Researcher: This site on a CsoR family transcriptional regulator poses a chemical problem: its helices mix greasy methionines, leucines and isoleucines with charged and polar side chains, and a binder has to accommodate both. Ours is a 74-residue minibinder.

Target: MEPVVEQSGNTEEHEACQRTSHHSEKMKNNLITRLNRIEGQIRGIKGMIDRDVYCDNILNQIAAVQSALNSVGRLLLEGHMKSCVIERIQEGDNEVIDELLKTMNKLMK

Starting binder: NKKLKRLKKELKRLKRKYRKVERTTDRTKRKKKKYAGDSRMSSQLQEIIRLYKLLAEIINMAIKRQKKKIKAAQ

Modeller: The structures and binding outcomes here are all predictions, with no measured affinities behind them.

Researcher: Take Val21Phe/Ile59Phe. Val21, on the binder's first helix, grazes target Leu101, and Ile59, on its second, rests against target Ile97. Would ordering this give me a better binder?

Modeller: No, a predicted equivalent, so the starting design stays. Phe59 still meets Ile97, while Phe21 finds no lasting partner. The rings apparently add little useful burial.

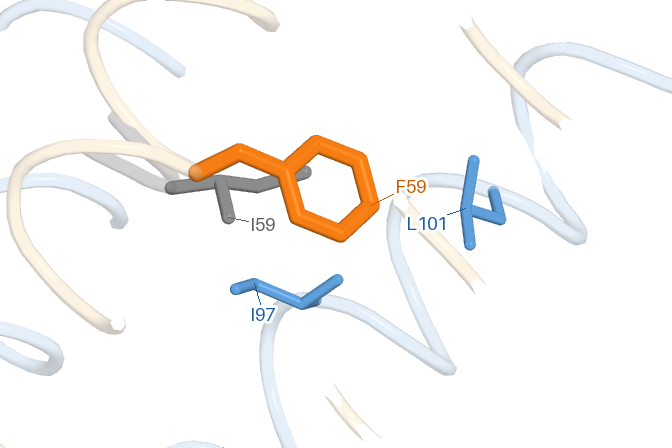
Ile59Phe near target Ile97 and Leu101, with the old side chain gray, the new one orange and target residues blue. Each close-up shows one of several predicted models, with close polar atoms joined by dashes; the text goes by what most predictions agree on, which may be fewer bonds.

Researcher: On the second helix, Gln44 lies against target Ser67, and Arg65 touches target Ile89 and Gln90 and hydrogen-bonds to their backbone. Is Gln44Asn/Arg65Lys an improvement or a regression?

Modeller: Neither; it is predicted to be on par, and is dropped. Asn44 hydrogen-bonds to target Ser67 and Arg74, while Lys65 keeps only the Gln90 backbone bond. Gains and losses may cancel.

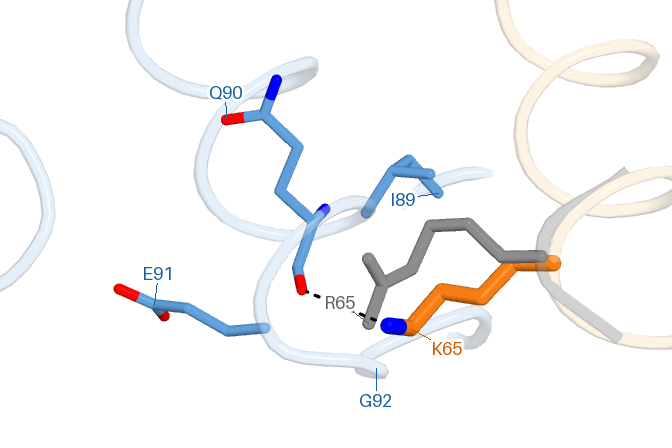
Arg65Lys beside target Ile89, Gln90, Glu91 and Gly92.

Researcher: Lys9, on the first helix, has no stable target contact, while Ile48, on the second, touches target Arg74 and Met108. Does Lys9Arg/Ile48Trp bind more tightly?

Modeller: Yes, it is predicted to, and becomes the best design so far. Trp48 keeps both partners and adds target Met104 and Leu107; Arg9 stays unengaged. The broad indole covering more hydrophobic surface is the likely reason, though the changes aren't separated.

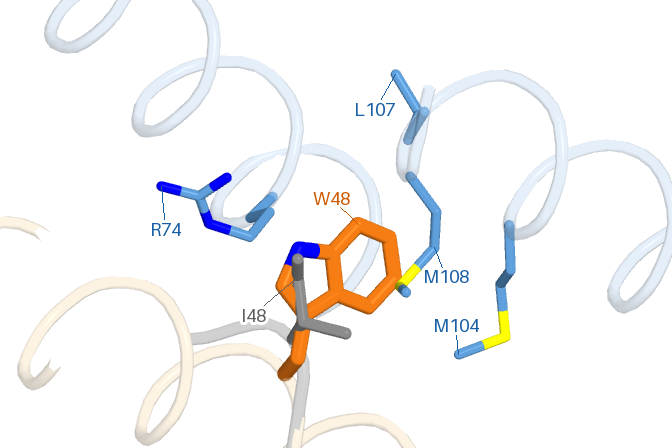
Ile48Trp among target Arg74, Met104, Leu107 and Met108.

Researcher: Further along the second helix, Met61 meets target Ile86, and Ala62 meets target Ile89. Does Met61Ser/Ala62Lys hold on more tightly?

Modeller: Seemingly not; its predicted grip loosens, so it is dropped. Ser61 loses Ile86. Lys62 still touches Ile89 and bonds to its backbone, but binder Ile58 leaves target Val85 and Ile89. Polar groups probably disturb this greasy patch, and either change could be responsible.

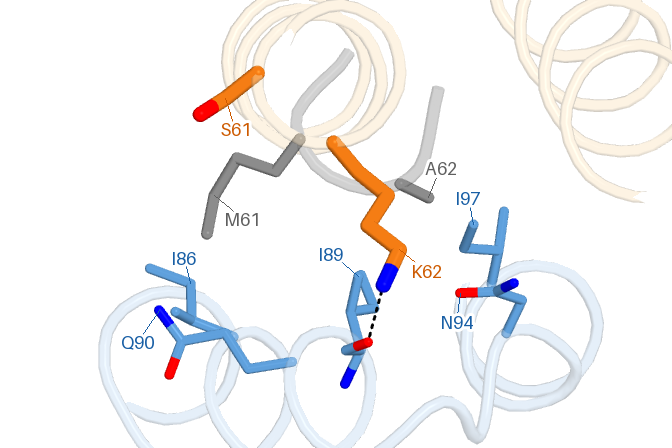
Met61Ser/Ala62Lys near target Ile86, Ile89 and Gln90.

Researcher: Leu14, on the first helix, rests on target Asn94, and Trp48 covers target Arg74, Met104, Leu107 and Met108. Is Leu14Ala/Trp48Tyr worth ordering?

Modeller: No, it is predicted to be a far worse binder. Tyr48 bonds to the Leu107 backbone but loses the packing against Met104 and Leu107. Ala14 loses Asn94, and binder Glu10 and Arg13 lose their links to target Asn94 and Asp98. Both helices' losses may matter.

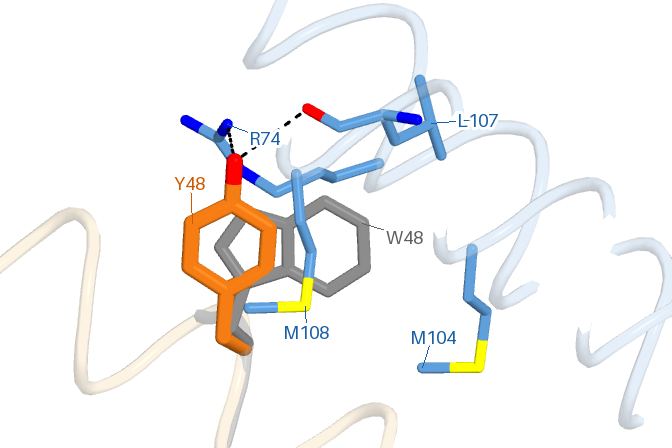
Trp48Tyr among target Arg74, Met104, Leu107 and Met108.

Researcher: Back on the best design so far, second-helix Glu47 forms a salt bridge with target Arg74, and Arg65 holds the target's Ile89 and Gln90 backbone. How does Glu47His/Arg65His compare?

Modeller: It comes out level in the predictions and isn't kept. His47 hydrogen-bonds to target Arg74 and Glu78, while His65 only brushes the target. Neither the salt bridge nor the backbone bonds seem essential.

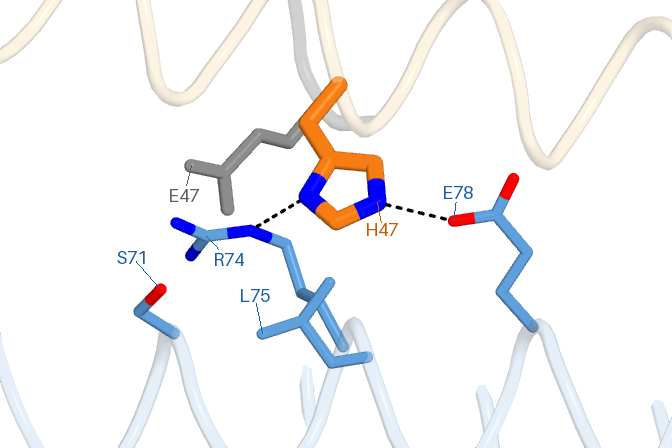
Glu47His near target Ser71, Arg74 and Glu78.

Researcher: With Leu14 on target Asn94 and Trp48 spanning target Arg74, Met104, Leu107 and Met108, does Leu14Tyr/Trp48Tyr bind more tightly?

Modeller: No; predicted binding is far weaker, and it is dropped. Tyr14 hydrogen-bonds to Asn94 and reaches target Ile97, but Tyr48 keeps only Arg74 and Met108. Losing the indole is the likeliest shared cause of both Tyr48 results, although both designs also alter Leu14 and break binder Glu10's bond to Asn94.

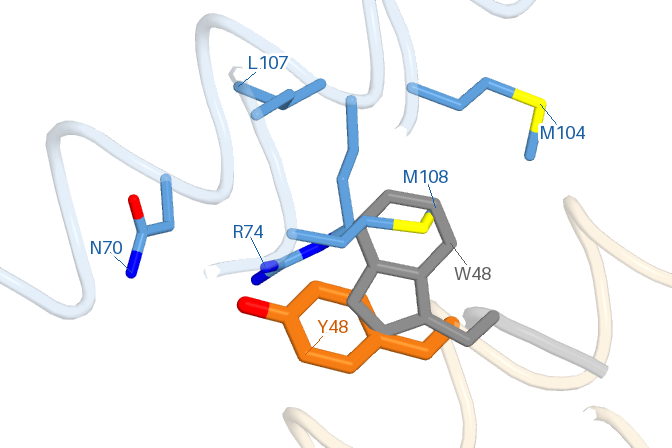
Trp48Tyr near target Asn70, Arg74, Met104, Leu107 and Met108.

Researcher: Leu55, midway along the second helix, sits against target Leu100, Leu101 and Met104. Does Leu55Ala grip more tightly?

Modeller: Seemingly yes; it is predicted to bind better and becomes the best design so far. Ala55 touches only Met104, but binder Val21 now packs against Leu101, and Trp48 reaches target Leu77. Leucine may have propped the surfaces apart, with a methyl group letting them settle closer.

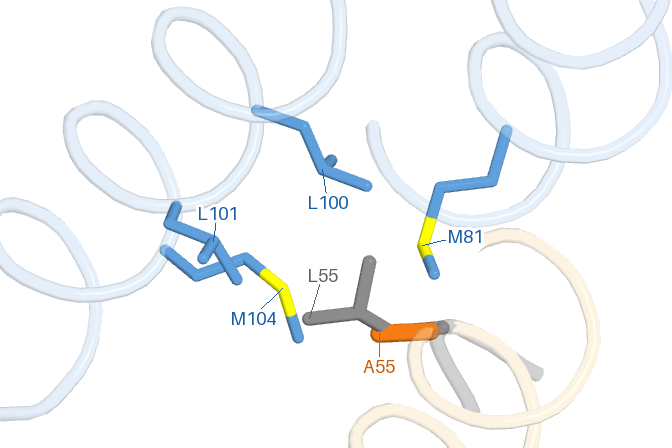
Leu55Ala among target Met81, Leu100, Leu101 and Met104.

Researcher: In that design, first-helix Lys34 has no lasting target contact, and Gln44 just grazes target Arg74. Would ordering Lys34Arg/Gln44Glu get me a better binder?

Modeller: No, an equivalent one by prediction, so nothing carries forward. Glu44 hydrogen-bonds to target Ser67 and leans on Arg74, while Arg34 stays free. A bond at the rim probably gains little over bonding to water.

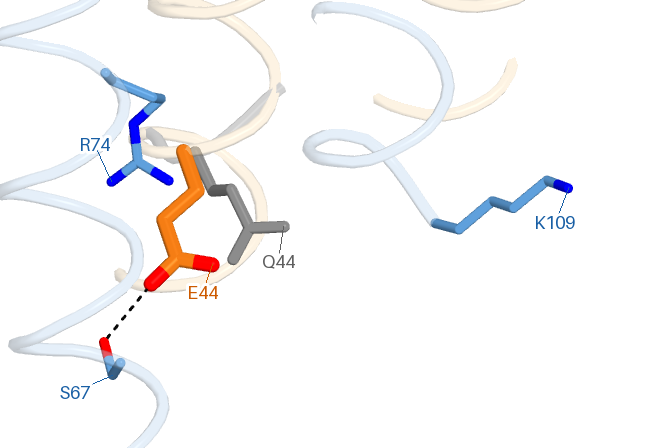
Gln44Glu near target Ser67, Arg74 and Lys109.

Researcher: Is Gln44Glu alone, replacing that glancing contact with target Arg74, an improvement or a regression?

Modeller: Neither in the predictions, so Gln44 stays. Glu44 again bonds to target Ser67, without a salt bridge to Arg74, which may explain why its charge brings nothing.

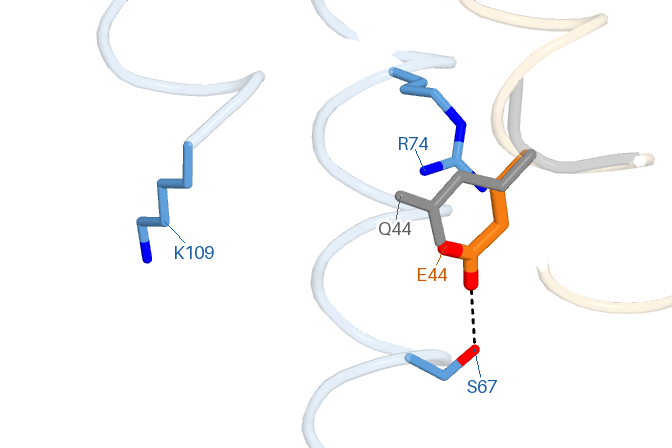
Gln44Glu with target Ser67, Arg74 and Lys109.

Researcher: Lys29, on the first helix, makes no steady contact with the target. Does Lys29Glu bind more tightly?

Modeller: No, predicted binding is essentially unchanged, and Lys29 stays. Glu29 has no partner either, so the charge reversal is probably too remote to matter.

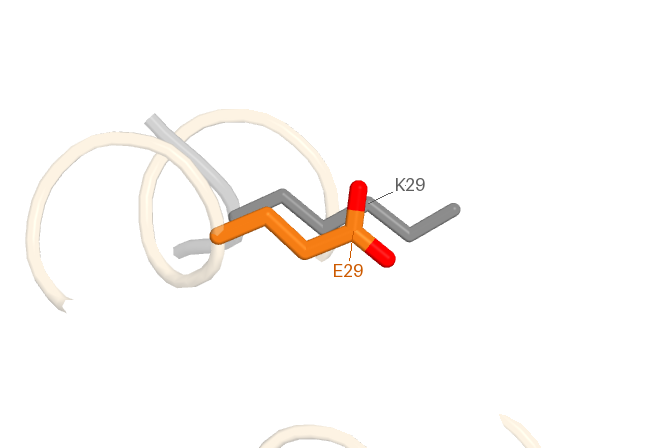
Lys29Glu, with no target residue close enough to draw.

Researcher: Leu14 touches target Asn94, and second-helix Arg50 forms a salt bridge with target Glu78. Does Leu14Ile/Arg50His hold on better?

Modeller: Seemingly not; its modelled grip stays similar, and it is set aside. Ile14 adds target Ile97 and His50 hydrogen-bonds to Glu78, while binder Arg65 gives up contacts with target Ile89 and Gln90. These shifts may balance.

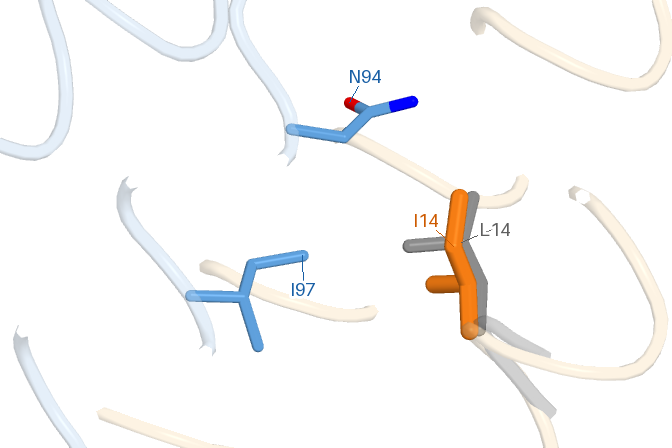
Leu14Ile beside target Asn94 and Ile97.

Researcher: Lys15, on the first helix, has no regular target partner. Should I order Lys15Gln for a better binder?

Modeller: No, expect an equivalent binder; Lys15 stays. Gln15 is just as uninvolved, so that charge seems dispensable.

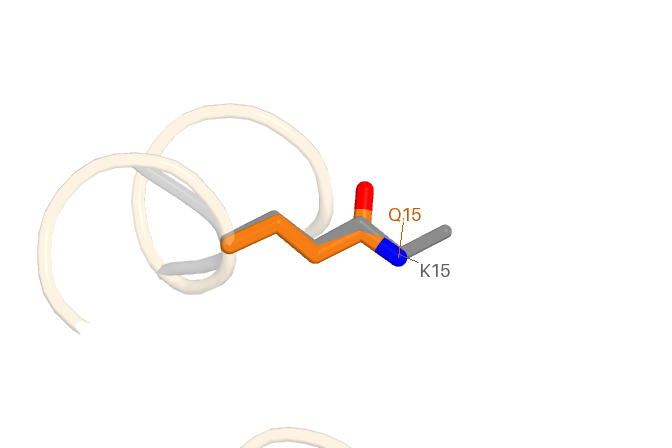
Lys15Gln, with no target residue within drawing range.

Researcher: Is Arg50His alone, at the salt bridge to target Glu78, a step forward or back?

Modeller: Neither; it is predicted to perform on par, so Arg50 stays. His50 hydrogen-bonds to Glu78, and binder Gln44 to target Ser67. A polar partner apparently suffices for Glu78.

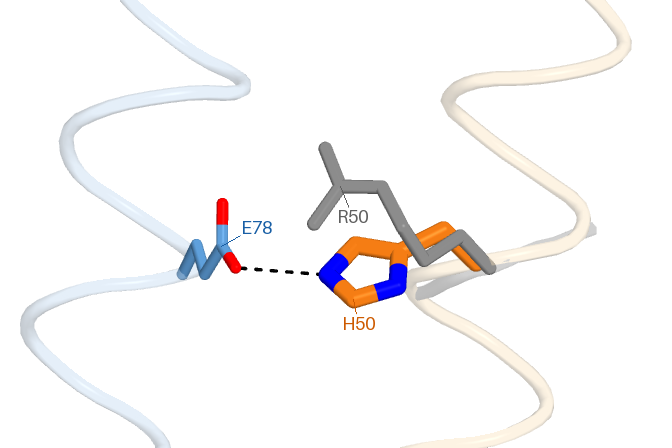
Arg50His facing target Glu78.

Researcher: Neither Lys15 nor second-helix Ala56 steadily touches the target. Is Lys15Gln/Ala56Leu a tighter binder?

Modeller: No, computed binding barely moves, and neither change is kept. Both positions remain unengaged, so the extra hydrophobic bulk presumably has no target surface to bury.

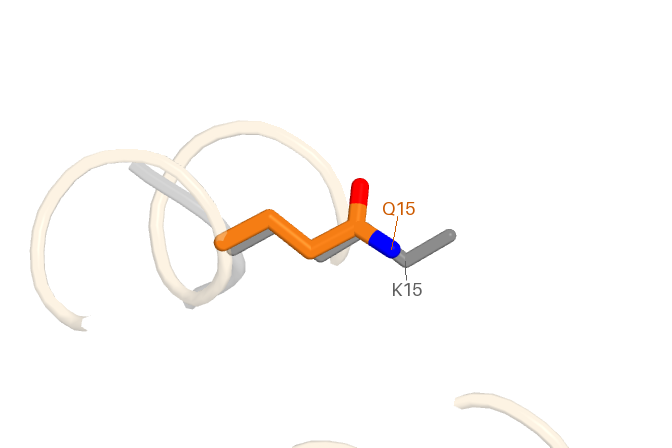
Lys15Gln, with no target residue near enough to show.

Researcher: Lys33 on the first helix and Met41 on the second also lack stable target contacts. Does Lys33Val/Met41Arg strengthen the hold?

Modeller: Seemingly not; the predicted hold is similar, and the pair is dropped. Neither new side chain engages the target. Binder Gln44 bonds to target Ser67, again without evident benefit.

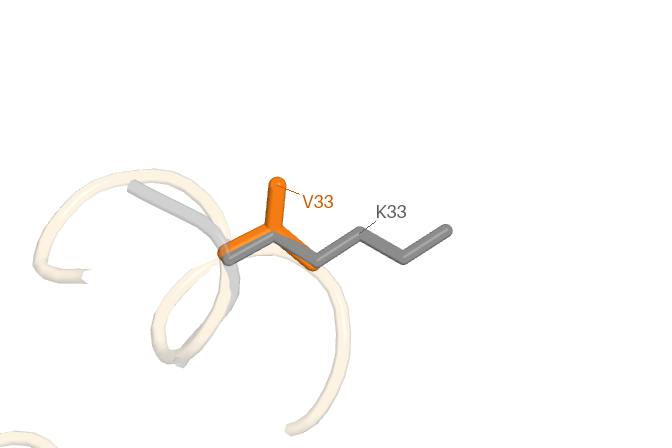
Lys33Val, with no target residue close enough to appear.

Researcher: Ser43, on the second helix, has no steady partner on the target. Would ordering Ser43Gly give me something better?

Modeller: No, a predicted match, so Ser43 stays. Gly43 makes no lasting contact, and binder Gln44 bonds to target Ser67. Glycine tends to destabilize helices, but no cost shows here.

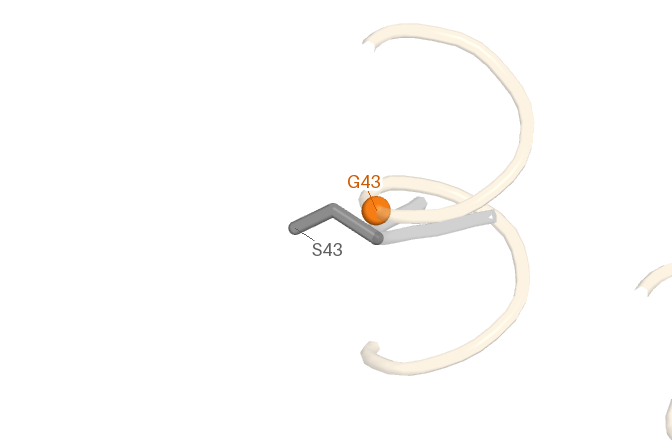
Ser43Gly, with no target residue in drawing range.

Researcher: Arg65 lies against target Ile89 and Gln90 and bonds to their backbone. Is Arg65Gln an improvement or a regression?

Modeller: Neither; it is modelled as level, and Arg65 stays. Gln65 keeps the packing and backbone bond at Ile89 only. With lysine and histidine also tolerated in paired changes, this position seems permissive.

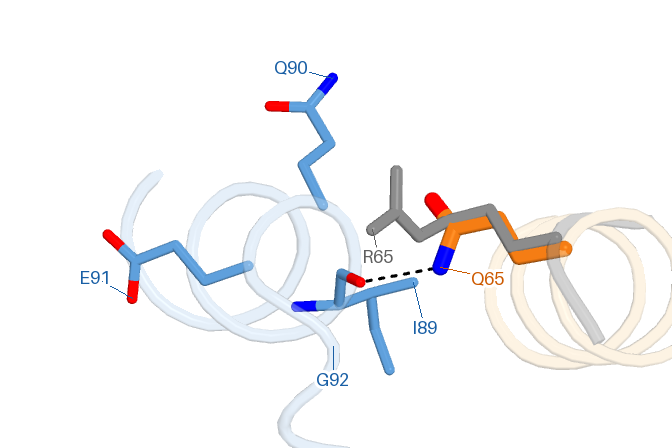
Arg65Gln beside target Ile89, Gln90, Glu91 and Gly92.

Researcher: On the second helix, Tyr52 meets target Met104, and Leu54 meets target Met81 and Lys82. Does Tyr52Phe/Leu54Phe bind more tightly?

Modeller: No, predicted binding is about the same, and it isn't kept. Phe52 adds target Met108 and Phe54 adds target Ile86. The contacts don't explain why this brings no gain.

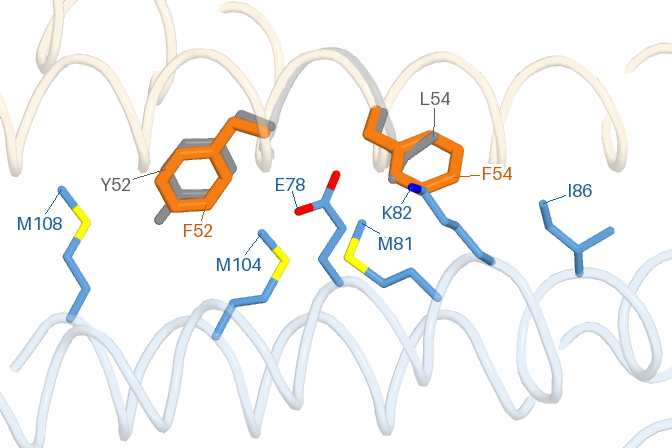
Tyr52Phe/Leu54Phe near target Met81, Lys82, Ile86, Met104 and Met108.

Researcher: Which design is best overall, and what does this target want?

Modeller: The best carries Lys9Arg/Ile48Trp/Leu55Ala. It has a confidently modelled interface and is predicted to bind better than the start.

Final binder: NKKLKRLKRELKRLKRKYRKVERTTDRTKRKKKKYAGDSRMSSQLQEWIRLYKLAAEIINMAIKRQKKKIKAAQ

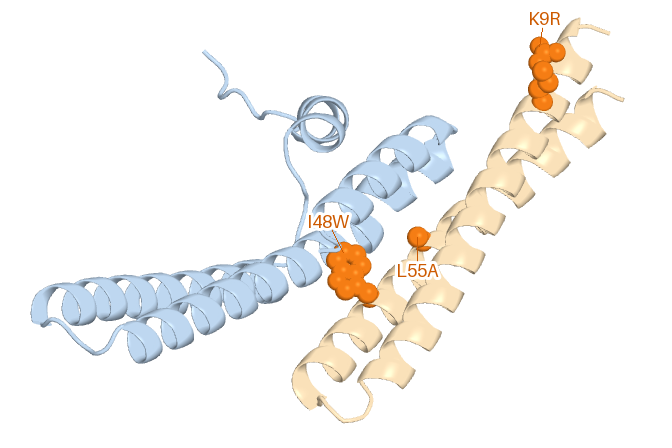
The final complex, with the target pale blue, the binder pale orange and side chains that differ from the start as orange spheres.

Modeller: The predictions favor a closely fitted hydrophobic face on the binder's second helix. They favor tryptophan at 48, spanning target Arg74, Leu77, Met104, Leu107 and Met108, and a small alanine at 55 against target Met104. Binder Leu54, Ile58, Ile59 and Ala62 continue that face over target Met81, Val85, Ile86, Ile89 and Ile97.

On the first helix, binder Glu10 and Leu14 meet target Asn94, Arg13 and Lys17 pair with target Asp98, and Val21 covers target Leu101. Binder positions 44, 47, 50 and 65 accept several polar side chains, and changes away from the interface offer little on their own. The predictions argue against returning to leucine at 55, against tyrosine at 48, at least alongside a change at 14, and against serine at 61 together with lysine at 62.